A nanobody against a Planctomycetia metallopeptidase

We began with a 118-residue nanobody set against the helices and neighbouring strands of a metallopeptidase from Planctomycetia. The structures and binding effects described here all came from computation, and none was measured at the bench.

The target sequence, possibly one domain of the protein, was: MRTDILVLLLLLAGVSEVYSQNGQDRRNSATLEKIAIYQPNSNYRDVKLRGYTIRVNKLLMRGHAELYKQAVDVMDHQLFKIERVLTAEAIRKLQKVVIWLEYEEPHHPCAAYHPGRQWLVDNEMNPDKVKCVEISNAKNFVDWTISQPYMVLHEMAHAYHDQFLPKGFENVGVLKAFQTAIKAGQYQKVLRWNGQEVKHYSTTNQMEYFAEATEAYFGTNDYYPFIRPELELFDPGGARAVEAAWGLMKEK

The starting nanobody, numbered straight along its chain, was: QVKLEESGGGLVQAGGSLRLSCAASGSDFLKYDMGWFRQAPGKEREFVADISNKGDSTYYADSVKGRFTIYRDNYKNTVYLQMNSLKPEDTAVYYCNALNILLGKEYWGQGTQVTVSS

The nanobody gathered around three basic target residues. Its D33 formed a salt bridge with target R45, which also met S52 and N53 of CDR2. Its D50 paired with target K58 and R62, while S57 hydrogen-bonded to that lysine and N97 to that arginine. Framework residues F37 and F47 also rested against target R62, and CDR3 laid L99 and I101 over a greasy patch around target M61.

Each variant was built on the best design up to that point, the parent sequence, and compared with it.

The first variant changed N to R at position 53 and T to K at position 58, and it came out far behind in the prediction. N53 had hydrogen-bonded to target R45, while T58 had only grazed target S42 and K58. No reliable complex emerged, perhaps because both mutations brought positive charge toward a positive surface.

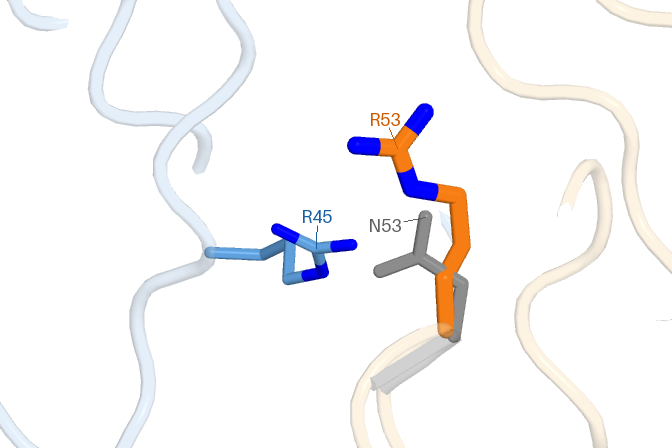
N to R at position 53 is overlaid on the parent pose near target R45, with the old side chain gray, the new one orange and the target blue. Dashes in these pictures mark polar contacts in a single prediction; a bond that most other predictions lack is treated as absent in the text.

With N to E at position 53 and I to M at position 101, the nanobody was a far poorer predicted binder. Glutamate might seem a natural partner for target R45, but it is longer than asparagine. Methionine, meanwhile, replaced a branched side chain seated on target V47 and M61 with a flexible one. The placement became uncertain, and either could have been responsible.

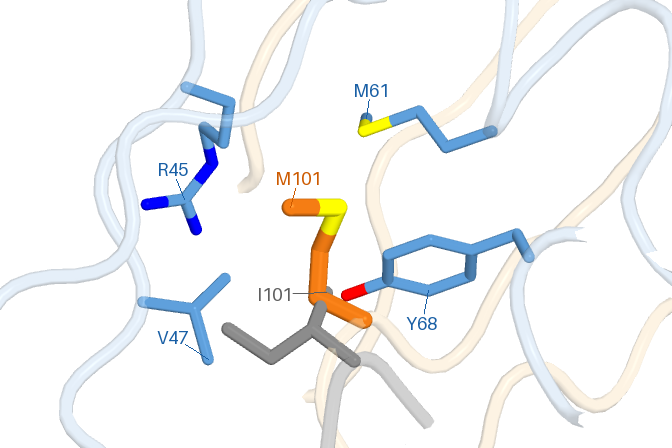
I to M at position 101 is shown with target R45, V47, M61 and Y68.

Next came N to H at position 97 and L to H at position 99, a pair predicted to bind much more weakly. In CDR3, N97 had hydrogen-bonded to target R62, and L99 had lain against target M61 and R62. Two stiff, polar rings may have fitted that space badly, though there was no dependable structure to check.

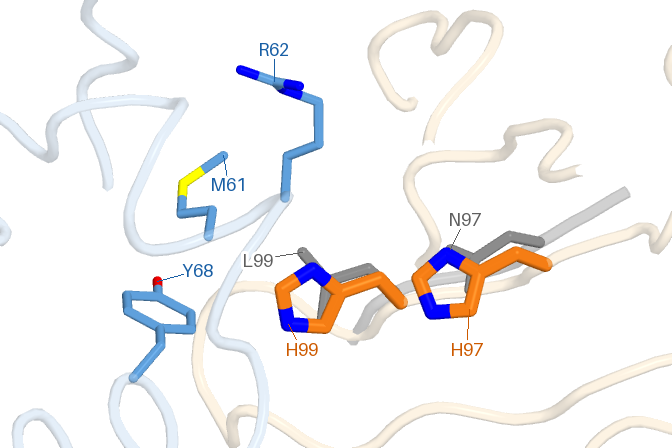
N to H at position 97 and L to H at position 99 are shown with target M61, R62 and Y68.

Changing G to A at position 104 and E to D at position 106 put the design far behind in the prediction. G104 had skimmed target A65, Y68 and K69, and E106 had leaned on target A65. Those modest contacts hardly explained why the binding mode became unclear. Possibly CDR3 needed glycine's backbone freedom.

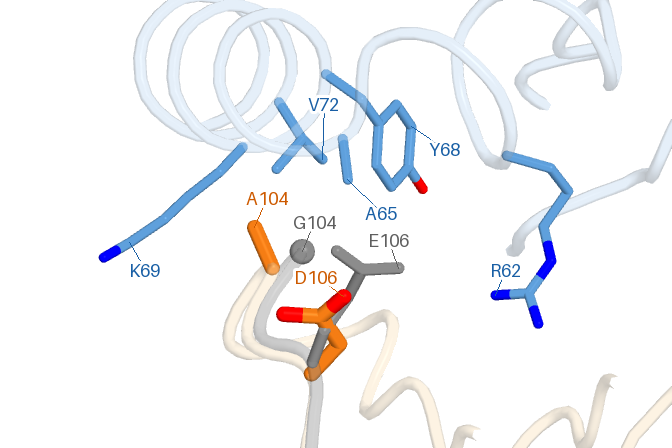
G to A at position 104 and E to D at position 106 are overlaid on the parent pose near target R62, A65, Y68 and K69.

The variant with D to E at position 33 and G to H at position 104 was a much poorer predicted binder. It lengthened the CDR1 acid that paired with target R45 and put a ring where glycine had sat close to the target. No convincing arrangement was found, and either the altered reach or crowding could have been the cause.

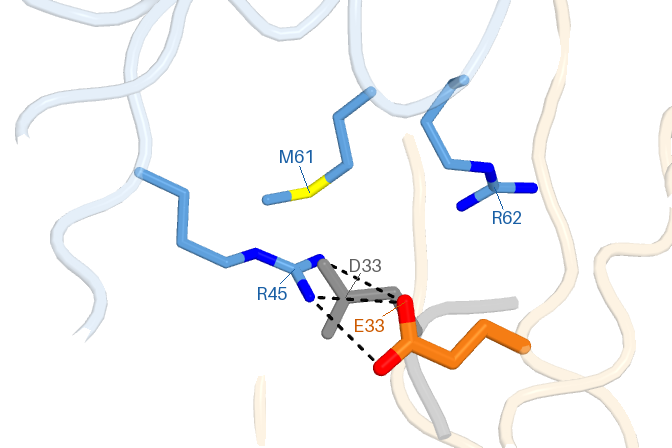
D to E at position 33 is shown with target R45, M61 and R62.

For N to Q at position 53 with Y to H at position 59, predicted binding was far weaker. The complex was again poorly defined. Glutamine carried the amide that had bonded to target R45 one carbon farther out, and histidine offered less surface than the CDR2 tyrosine that had covered target N43 and K58.

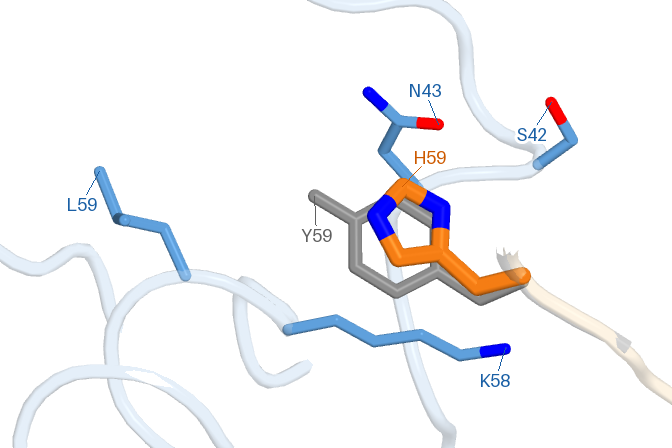
Y to H at position 59 is overlaid on the parent pose near target S42, N43, K58 and L59.

Then came I to V at position 101 and L to K at position 103, which came out ahead in the prediction and became the parent sequence. Valine kept isoleucine's contacts with target V47 and M61 and its backbone hydrogen bond to target Y68. K103 brushed target K69, as leucine had, and now V72 too. Elsewhere, the nanobody's E106 gained a salt bridge to target R62, while D50 lost its bridge to target K58. The loop may have settled differently, but neither mutation could be credited alone.

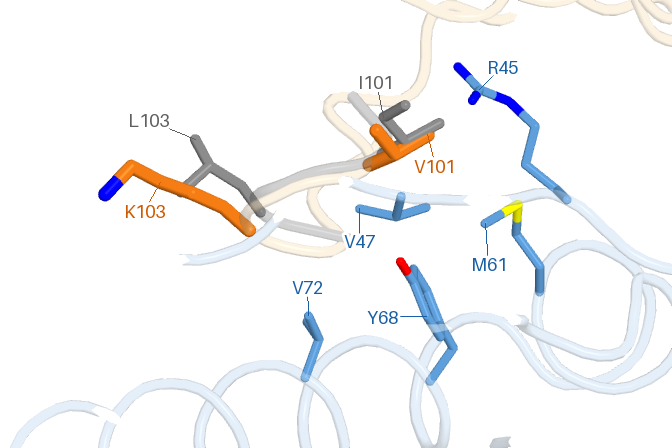
I to V at position 101 and L to K at position 103 are shown with target R45, V47, M61, Y68 and V72.

Combining D to R at position 33 with Y to F at position 59 gave a far poorer predicted binder. The model could not place it reliably. Phenylalanine preserved the ring that had lain on target K58, whereas arginine put a like charge in place of target R45's salt-bridge partner, making it the likelier cause.

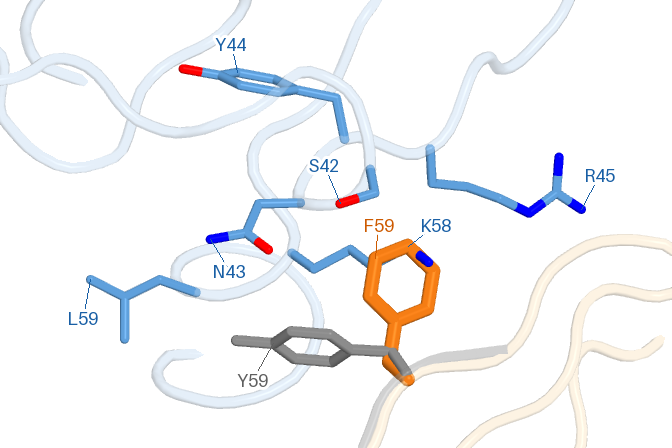
Y to F at position 59 is overlaid on the parent pose near target N43, R45, K58 and L59.

A variant carrying N to D at position 100 and K to E at position 105 was predicted to bind more tightly, and both mutations were carried forward. Position 100 made no lasting target contact before or after. K105 had made none either, but E105 just reached target K69. A more negative CDR3 plausibly suited this basic surface.

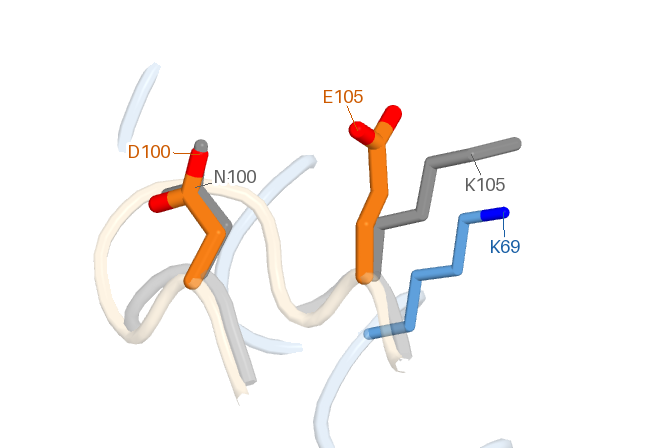
N to D at position 100 and K to E at position 105 are shown with target K69.

With Y to K at position 59 and L to P at position 102, the design fell far behind in the prediction. Lysine put positive charge where tyrosine had covered target N43 and K58. Proline constrained the backbone where leucine had lightly met target V47, K48, L49 and V72. Either might explain why no trustworthy complex formed.

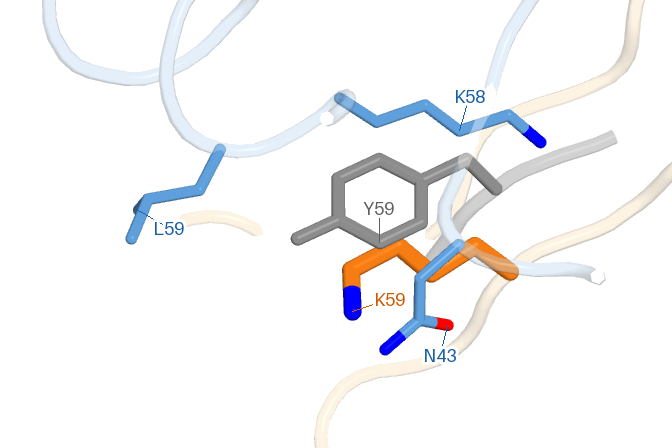
Y to K at position 59 is shown with target N43, K58 and L59.

Y to W at position 59 together with V to H at position 101 made a poorer predicted binder. Tryptophan kept target K58 and reached L59 and R62, but left N43. Histidine held on to target V47 and Y68 and added a hydrogen bond to R45, but gave up M61. The nanobody's T58 also lost a backbone hydrogen bond to target K58. The new contacts apparently did not repay the old ones.

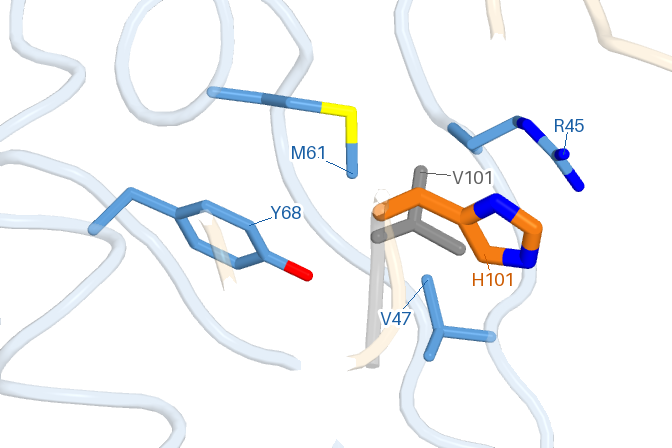
V to H at position 101 is shown with target R45, V47, M61 and Y68.

The next variant, S to N at position 52 and E to S at position 106, was a better predicted binder and took over as the parent sequence. Asparagine rested against target R45 as serine had, while S106 abandoned the salt bridge to target R62. Elsewhere, the nanobody's Y59 gained contact with target L59, and L102 settled onto target V47. This closer nonpolar fit may have outweighed the lost bridge.

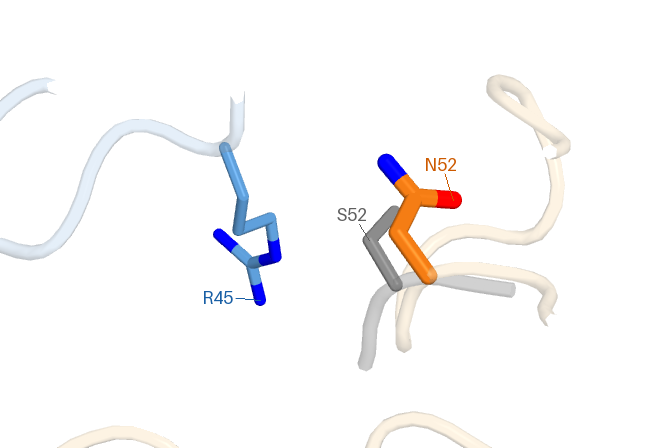
S to N at position 52 is shown with target R45.

G to P at position 35 and Y to Q at position 59 left predicted binding much weaker. Proline lost glycine's faint contact with target R62. Glutamine hydrogen-bonded to target N43, K58 and R62, replacing the ring's cover of N43, K58 and L59. But the nanobody's N52, S57 and N97 lost their holds on target R45, K58 and R62, respectively, suggesting that the wider fit had been disturbed.

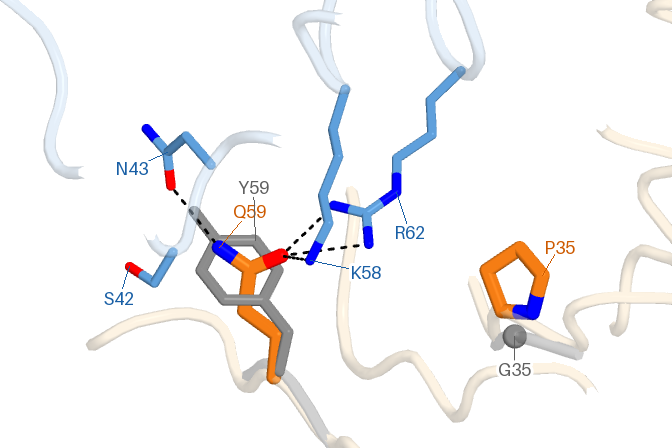
G to P at position 35 and Y to Q at position 59 are shown with target S42, N43, K58 and R62, the parent overlaid on the new pose.

T to V at position 58 with Y to F at position 59 came out about level in the prediction, so the parent sequence stayed. Valine still grazed target K58, though no longer S42, and phenylalanine covered target N43, K58 and L59 just as tyrosine had. The hydroxyl seemed dispensable, which strengthened the case against arginine at position 33 in the earlier pairing.

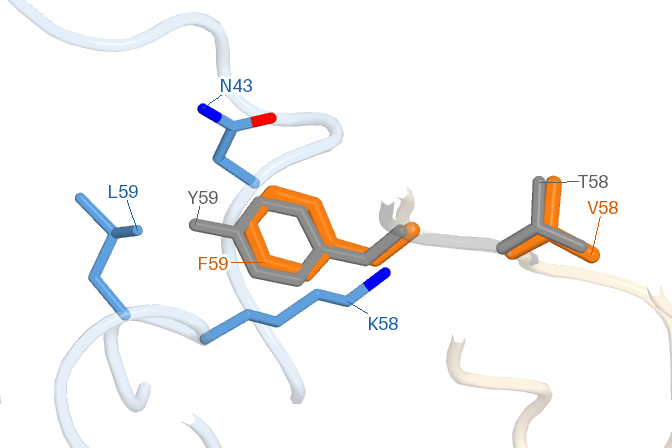
T to V at position 58 and Y to F at position 59 are shown with target N43, K58 and L59.

The variant with N to F at position 53 and Y to R at position 59 was predicted to bind far more weakly. Phenylalanine's side chain could not supply a hydrogen bond to target R45, and arginine brought positive charge toward target K58 and R62. With no well-defined complex, both explanations remained inferences.

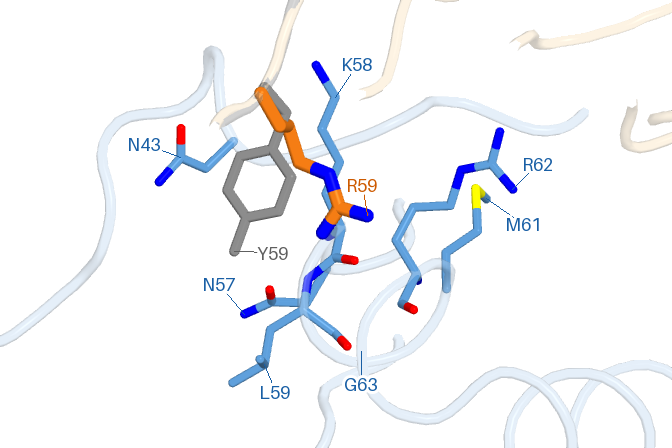
Y to R at position 59 is overlaid on the parent pose near target N43, K58, L59 and R62.

Y to Q at position 59 with L to F at position 102 landed far behind in the prediction. The nanobody shifted, taking Q59 to target P40 and S42, while F102 lost leucine's seat on target V47. D33 gained a bridge to target K58, and F37 met target L59 and R62. However, F47 and D50 no longer lay against target R62, and N52 left target R45. Losing nonpolar contacts in two loops may have let the binder slide.

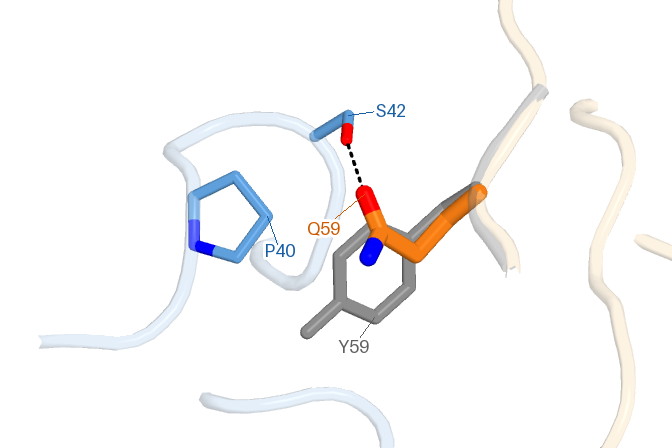
Y to Q at position 59 is shown with target P40 and S42, the parent overlaid on the new pose.

The best design overall therefore carried N52, D100, V101, K103, E105 and S106. It was a far better predicted binder than the start, with a confidently modelled interface in which E105 formed a salt bridge with target K69.

Its sequence was: QVKLEESGGGLVQAGGSLRLSCAASGSDFLKYDMGWFRQAPGKEREFVADINNKGDSTYYADSVKGRFTIYRDNYKNTVYLQMNSLKPEDTAVYYCNALDVLKGESYWGQGTQVTVSS

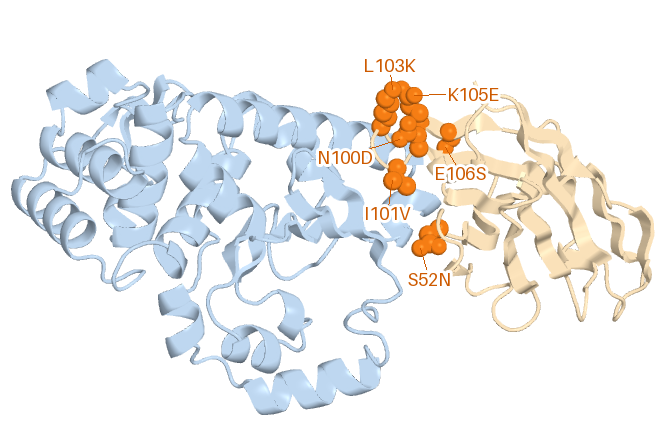
The final complex is shown with the target pale blue, the nanobody pale orange and the mutated side chains as orange spheres.

So what did this target want? The predictions favored acidic and polar partners for its basic residues: D33 and N53 for target R45, S57 for target K58, D50 and N97 for target R62, and E105 for target K69. They also favored nonpolar cover, with the nanobody's F47 against target R62, tyrosine or phenylalanine at position 59 over target N43, K58 and L59, and aliphatic L99, V101 and L102 across target M61 and V47.

They disfavored variants with added positive charge at positions 33, 53 or 59, with any tested replacement of N53 or G104, or with proline at positions 35 or 102. Mutations always came in pairs, so those warnings about single positions remained tentative. Across the series, the predictions favored preserving the nonpolar fit over gaining hydrogen bonds at its expense.